Researcher: The target is a bacterial allene oxide cyclase barrel-like domain-containing protein.

Target sequence: MRRFLFFTRHTFVIAYALSIAACALEEPHTLITIADARVDKAQFIDTGESGDSVGDILAFDQPLLDTQKQKIGTNSGTCIRTRVGHSFQCQWTLSLEDGSIQVAGRELDQGASGISIVGGTGKYAGITGEMESVNNNDGTFTQTLRYWLR

Starting minibinder: MEEKEIIQEIAKYIVEEANKRVREFAKSGENNEESVKEFFEKAYEELLKLLRKLAPENELSPEDEENLEDFIAYRLDYLKNKFLARLKREQ

Folding the sequences together gives this model.
């Protein structure tokens, strides 16, 4: 009885380990895009004092480029200022040839921000993953998506 | 990692200083576009001087200092466009 239970536990552990290993072998897709705010500047809805204030809204509808600077779609959405000098809360859509990717999260004023992929349409139906958004400080943002379909 | 936190704190401080200057300028009642542009040009020079003081004190690399200079320019352009848009709506 004790030897049978020990064997059963080892078999369960081996089967569990194989299941974990199979999941860890799936590589995400990578998509690198550049949002270009230089062409069409964001619109501002000033909700407070002059200068930067909590509750200020920016809305944008800007070209989305590939790494060769060719337009591949649009980058459109809104951000609300939640912490002056630090961050916005944002939601936007990357509209591409065969579908779209919806993203949302906290964008930092400086450096890299981790953004959630919250859904997709067309080719991107069933998308999961995350996006890194980097402010290049030249009016562009590098948006690197790492994702799975289904 | 510690360097990234220092850069974030410097950027935050610069934005707070920019915001303070914009609010003081707004109280002055100056409302013509040329005066606004001159104010933001002066603000840029003042914030660059501030960064040049902070950079050696925090041992910033030349690359990090250059990135913060670009950040100042980007941030002041943002605040200028926002200020000008507000003036147009009030007219």
């Amino acid at each position: 009885m004790r030897r049978f239970l020990f064997f059963t536990r080892h078999t369960f552990v081996i089967a569990y380990a194989l299941s974990i290993a199979a999941c860890a072998l799936e590589e995400p897709h990578t998509l690198i895009t550049i949002a270009d705010a230089r062409v069409d500047k964001a619109q501002f809805i000033d909700t407070g004092e002059s200068g930067d204030s909590v509750g200020d809204i920016l809305a944008f509808d800007q070209p989305l480029l590939d790494t060769q600077k060719q337009k591949i779609g649009t980058n459109s959405g809104t951000c609300i200022r939640t912490r002056v000098g630090h961050s916005f809360q944002c939601q936007w859509t990357l509209s591409l040839e065969d579908g779209s990717i919806q993203v949302a999260g906290r964008e930092l004023d400086q450096g890299a921000s981790g953004i959630s992929i919250v859904g997709g349409t067309g080719k991107y139906a069933g998308i999961t993953g995350e996006m890194e958004s980097v402010n290049n400080n030249d009016g562009t943002f590098t948006q690197t998506l790492r994702y799975w379909l289904r | 990692m510690e360097e990234k936190e220092i850069i974030q704190e410097i950027a935050k401080y610069i934005v707070e200083e920019a915001n303070k200057r914009v609010r003081e300028f707004a109280k002055s009642g100056e409302n013509n576009e040329e005066s606004v542009k001159e104010f933001f040009e002066k603000a840029y020079e003042e914030l660059l001087k501030l960064l040049r003081k902070l950079a050696p004190e925090n041992e910033l690399s030349p690359e990090d200092e250059e990135n913060l200079e670009d950040f100042i320019a980007y941030r002041l352009d943002y605040l200028k466009n926002k200020f000008l848009a507000r003036l147009k709506r009030e007219q």

Modeller: All structures and binding effects here are computed, not measured.

Researcher: What does Arg23His+Arg89Gln do to the binder?

Modeller: The modelled interaction gets weaker, with no reliable pose. In helix 1, Arg23 had a salt bridge to target Glu49 and hydrogen bonds to target Ser50, Asp52 and Ser53. The shorter, mostly neutral histidine probably cannot replace these. Arg89, in helix 3, only grazed the target.

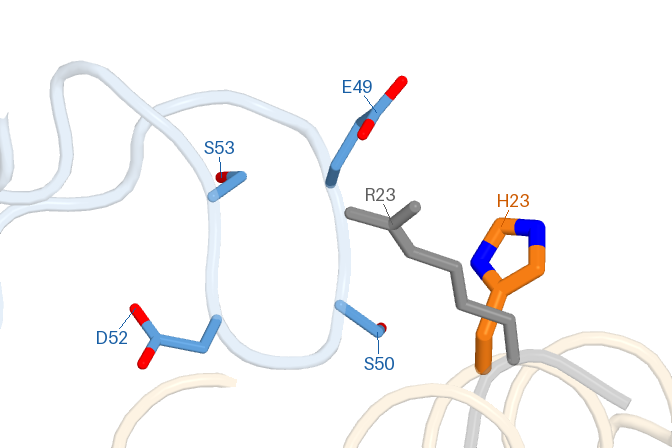
Arg23His near target Glu49, Ser50, Asp52 and Ser53, with the old side chain gray, the new orange and target residues blue. Each close-up shows one of several predicted models, with close polar atoms joined by dashes; a bond that most other predictions lack is treated as absent in the text.

Researcher: And Tyr74His+Arg89Trp?

Modeller: The modelled interaction is much weaker, and placement is uncertain. Tyr74, in helix 3, rested against target Asn137 and Gly139. Histidine offers less surface, though the bulky tryptophan could also be responsible.

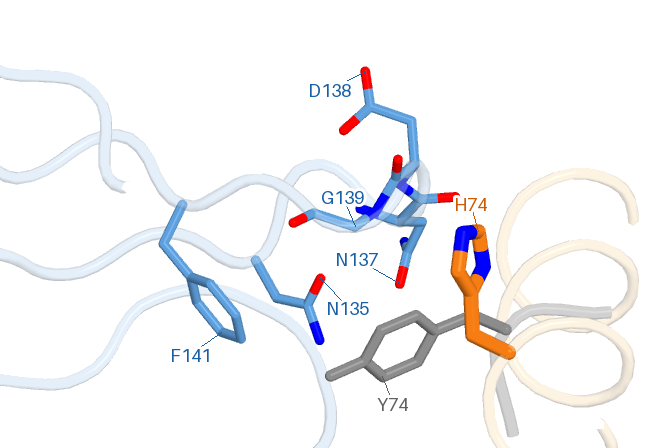
Tyr74His beside target Asn137 and Gly139.

Researcher: What about Lys27Ala+Arg75Tyr?

Modeller: This greatly strengthens the modelled interaction and becomes the parent. Arg75, in helix 3, paired with target Asp52 but sat near the like charge of target Arg81. Tyr75 hydrogen-bonds to Asp52 and packs against it and target Gly85, plausibly keeping a polar partner without the repulsion. Position 27 makes no lasting contact, but its contribution isn't separated.

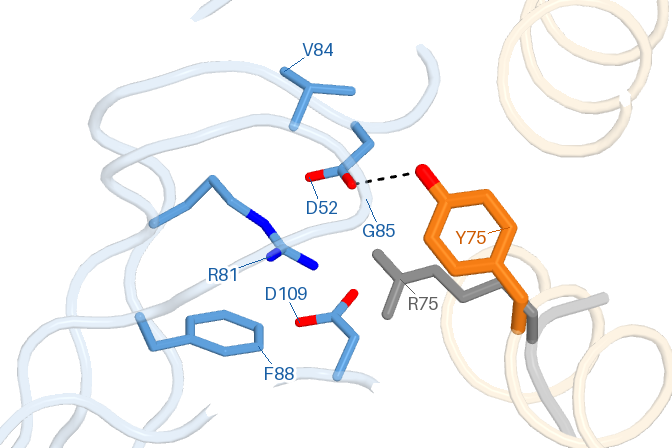
Arg75Tyr among target Asp52, Arg81 and Gly85.

Researcher: Tyr78Asp+Arg86Tyr?

Modeller: The modelled interaction weakens sharply, leaving no dependable pose. In helix 3, Tyr78 lay against target Phe44, Asp52 and Phe88, a setting likely hostile to a small acid. Tyrosine at 86 also cannot keep arginine's salt bridge to target Asp46.

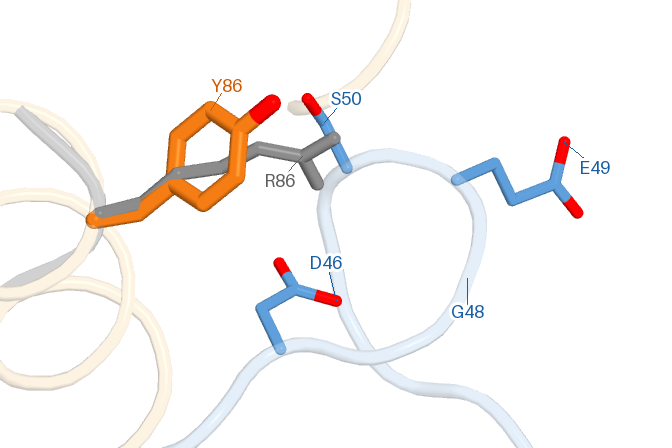
Arg86Tyr, overlaid on the parent's pose, near target Asp46 and Gly48.

Researcher: How does Ser35Lys+Glu66Lys fare?

Modeller: The modelled interaction gets stronger, and both edits carry forward. Neither position, in helices 2 and 3, steadily touches the target before or after, although binder Arg23 gains hydrogen bonds to the target's Ser50 and Asp52 backbone. Added positive charge may suit this acidic region, but direct contacts don't explain the gain.

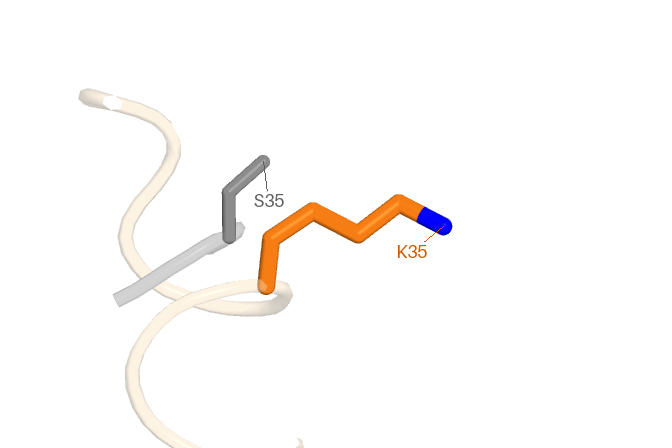
Ser35Lys, with no target residue close enough to draw.

Researcher: Asn19Leu+Tyr74Phe?

Modeller: That weakens the modelled interaction. In helix 1, Asn19 hydrogen-bonded to the backbone of target Asp52, whereas leucine only packs there and on Gly51. Phe74 keeps tyrosine's contact with target Asp109 but loses Asn135. Either missing polar group could matter.

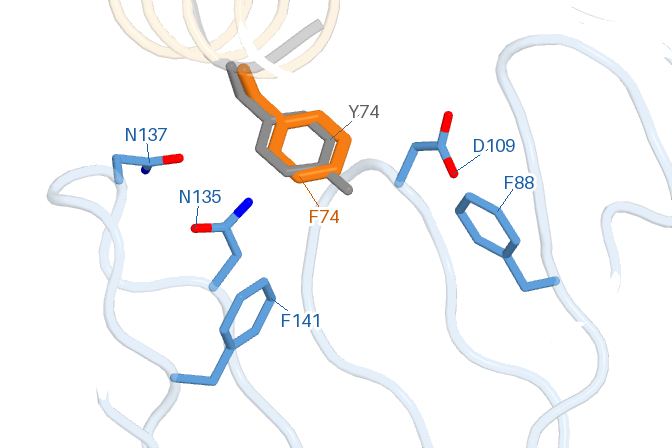
Tyr74Phe near target Asp109 and Asn135.

Researcher: What happens with Leu79Phe+Asn81Met?

Modeller: The modelled interaction becomes far weaker, without a trustworthy pose. Both sit in helix 3, where Leu79 fitted against target Gly51 and Asp52, and Asn81 against target Phe44. A rigid ring may crowd that loop, though methionine could share the blame.

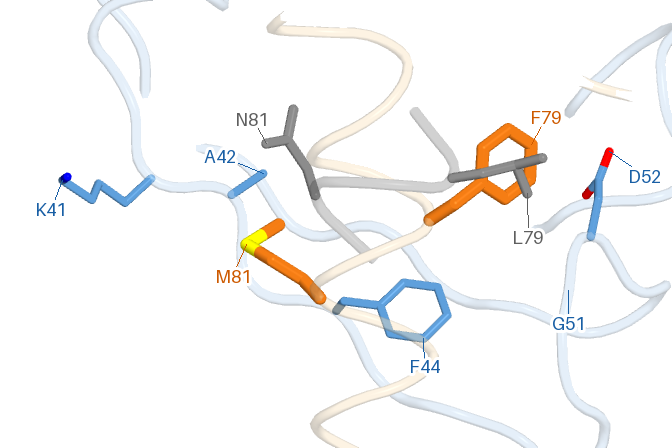
Leu79Phe+Asn81Met near target Phe44, Gly51 and Asp52.

Researcher: And Asn19Val+Leu79Val?

Modeller: It comes out much weaker in the model. Val19 loses the backbone hydrogen bond and merely brushes target Asp52 and Val84. Val79 reaches target Gly51 but no longer Asp52. Both edits seem to loosen the hold on this loop, and valine also favors helices less than leucine does.

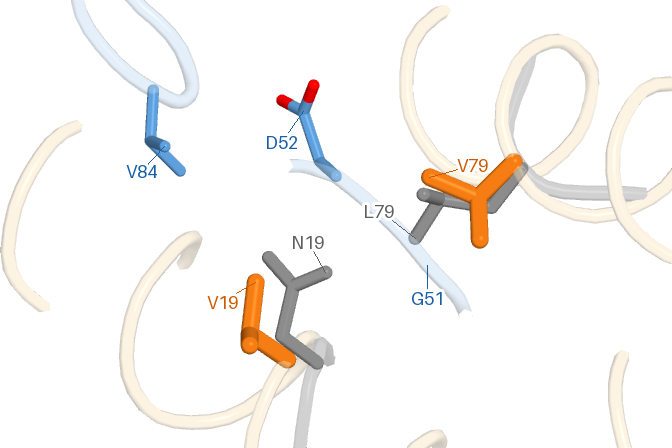
Asn19Val+Leu79Val beside target Gly51, Asp52 and Val84.

Researcher: Asn19Asp+Lys82Gly?

Modeller: The modelled interaction gets far weaker, and no clear pose emerges. Lys82, in helix 3, bridged target Asp46 and Asp56, packed on target Phe44 and hydrogen-bonded to the target's Gly51 backbone. Glycine has no side chain for this, while Asp19 would put negative charge beside target Asp52.

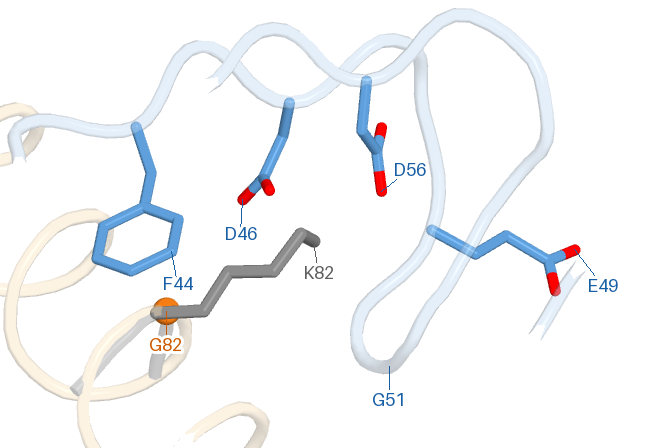
Lys82Gly, overlaid on the parent's pose, near target Phe44, Asp46, Gly51 and Asp56.

Researcher: What about Ala26Ile+Arg86Gln?

Modeller: The modelled interaction is essentially unchanged, so the parent stays. Gln86 gives up arginine's salt bridge to target Asp46 and hydrogen bond to the target's Gly48 backbone. In helix 1, Ile26 packs on target Ser50, which alanine hardly reached. The effects may cancel, or both may be small.

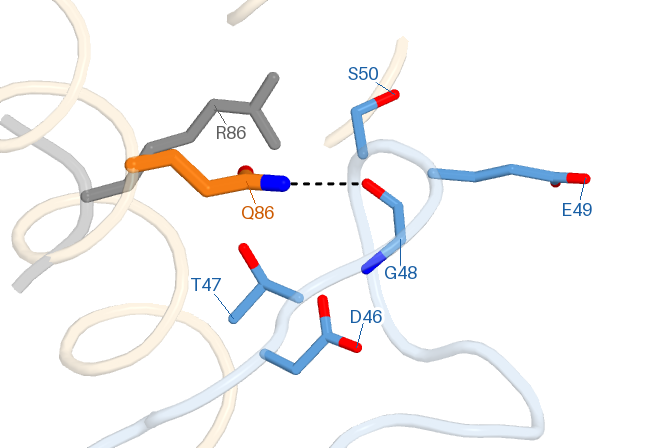
Arg86Gln near target Asp46 and Gly48.

Researcher: Ala26Ser+Leu68Asn?

Modeller: A much weaker modelled interaction results, with no settled pose. Ala26 only skimmed target Ser50, and Leu68, in helix 3, target Gln110, so contacts explain little. These polar replacements might destabilize the binder's helices.

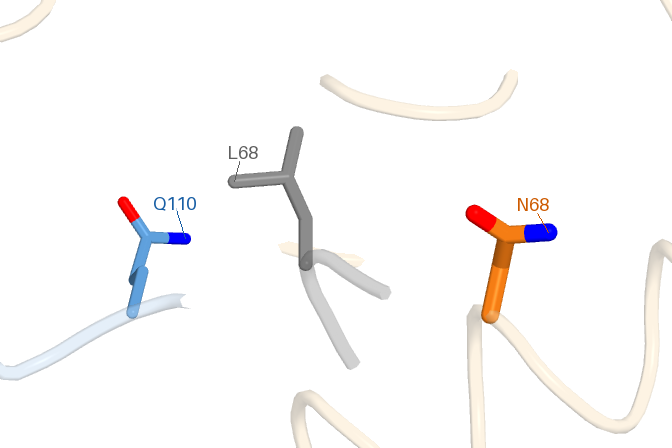
Leu68Asn, overlaid on the parent's pose, near target Gln110.

Researcher: How about Phe71Trp+Arg89Lys?

Modeller: The modelled interaction holds about level, and neither edit is kept. In helix 3, Trp71 packs on target Gln110 as phenylalanine did, suggesting room for either ring. Lys89 loses arginine's hydrogen bond to the target's Phe44 backbone, at no evident net cost.

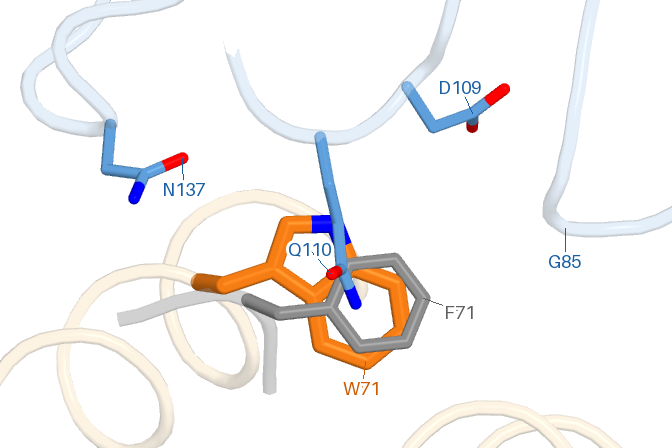
Phe71Trp near target Asp109 and Gln110.

Researcher: Lys82Tyr+Arg86Gln?

Modeller: The modelled interaction is greatly weakened, and the pose becomes unreliable. Neither replacement can form salt bridges with target Asp46 or Asp56. Arg86Gln was tolerated alongside Ala26Ile, which points toward losing Lys82, although removing both charges may compound the damage.

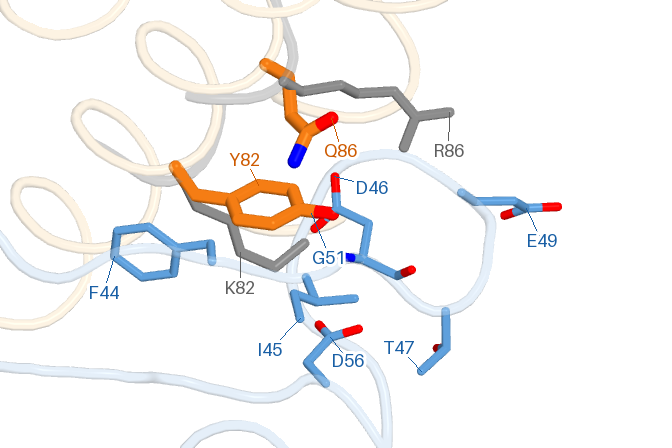
Lys82Tyr+Arg86Gln, overlaid on the parent's pose, near target Phe44, Asp46 and Asp56.

Researcher: And Tyr75Phe+Tyr78Met?

Modeller: This makes the modelled interaction far weaker, with no convincing placement. Phe75 lacks the hydroxyl for hydrogen-bonding to target Asp52, and Met78 lacks the ring that met target Phe44 and Phe88. Their separate costs are unknown.

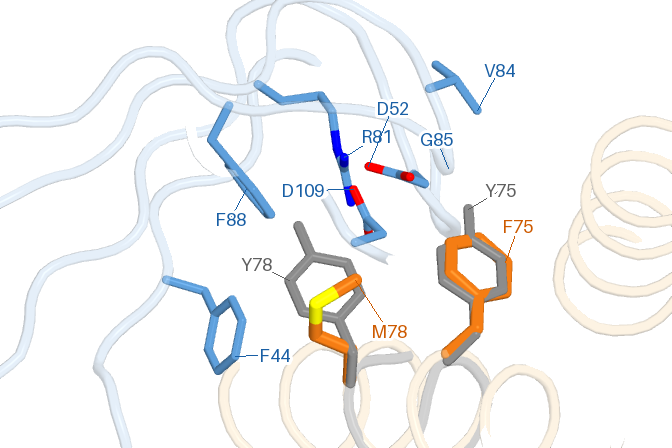
Tyr75Phe+Tyr78Met, overlaid on the parent's pose, near target Phe44, Asp52 and Phe88.

Researcher: What does Asn67Ser+Asp70Gly do?

Modeller: The modelled interaction strengthens, making this the parent. In helix 3, Asn67 had no stable contact and Asp70 packed on target Asn137. Their replacements only graze Asn137, while binder Tyr74 now packs against it and binder Val22 against target Gly51. Smaller side chains may let the helix settle, or shedding negative charge may help.

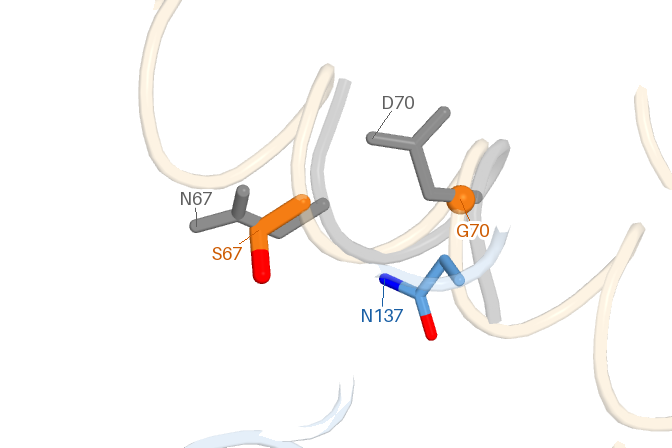
Asn67Ser+Asp70Gly beside target Asn137.

Researcher: Tyr78Ile+Leu79Thr?

Modeller: The modelled interaction gets much weaker. Tyr78 spanned target Phe44, Leu58 and Phe88, but isoleucine reaches only Phe44. Thr79 loses leucine's packing on target Gly51 and Asp52. Helix 1 gains contacts with target Gln110, suggesting that the binder shifts as these supports shrink.

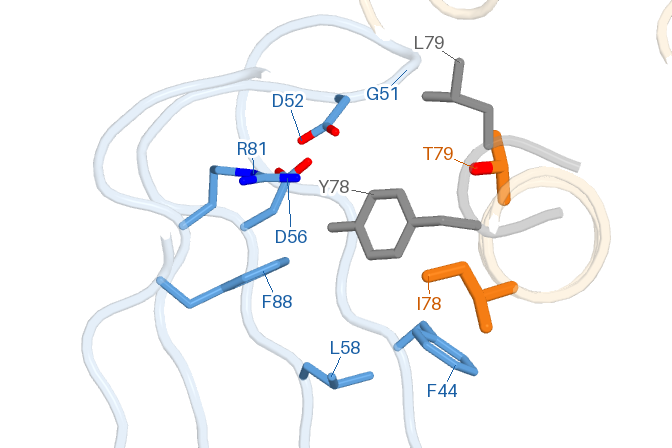
Tyr78Ile+Leu79Thr near target Phe44, Gly51, Asp52, Leu58 and Phe88.

Researcher: Which design is best overall?

Modeller: The one carrying Lys27Ala+Ser35Lys+Glu66Lys+Asn67Ser+Asp70Gly+Arg75Tyr. Its modelled interaction is far stronger than the starting design's, and its interface is confidently predicted.

Final sequence: MEEKEIIQEIAKYIVEEANKRVREFAASGENNEEKVKEFFEKAYEELLKLLRKLAPENELSPEDEKSLEGFIAYYLDYLKNKFLARLKREQ

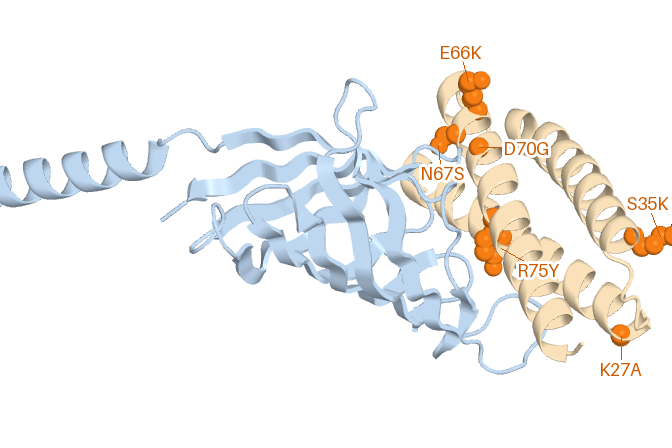
The final complex, with the target pale blue, the binder pale orange and side chains that differ from the start as orange spheres.

Researcher: What does this target want from a binder?

Modeller: The predictions favor two helices gripping the target's acidic loop around Gly51 and Asp52, though paired edits leave individual contributions uncertain. On helix 1, Asn19 and Arg23 supply hydrogen bonds to the loop's backbone, with Val15 and Val22 packing nearby.

On helix 3, they favor tyrosine at 75 for target Asp52, tyrosine at 78 for target Phe44, Leu58 and Phe88, and tyrosine at 74 beside target Asp109, Asn135 and Asn137. Leucine suits 79 against the loop, and lysine suits 82 among target Asp46 and Asp56. Small residues at 67 and 70 and added positive surface charge also appear helpful, while 71, 86 and 89 allow some variation.

The predictions argue against positive charge facing target Arg81, acids at binder positions 19 or 78, resizing Leu79, losing the charge at 82, or stripping the polar groups that hold the loop.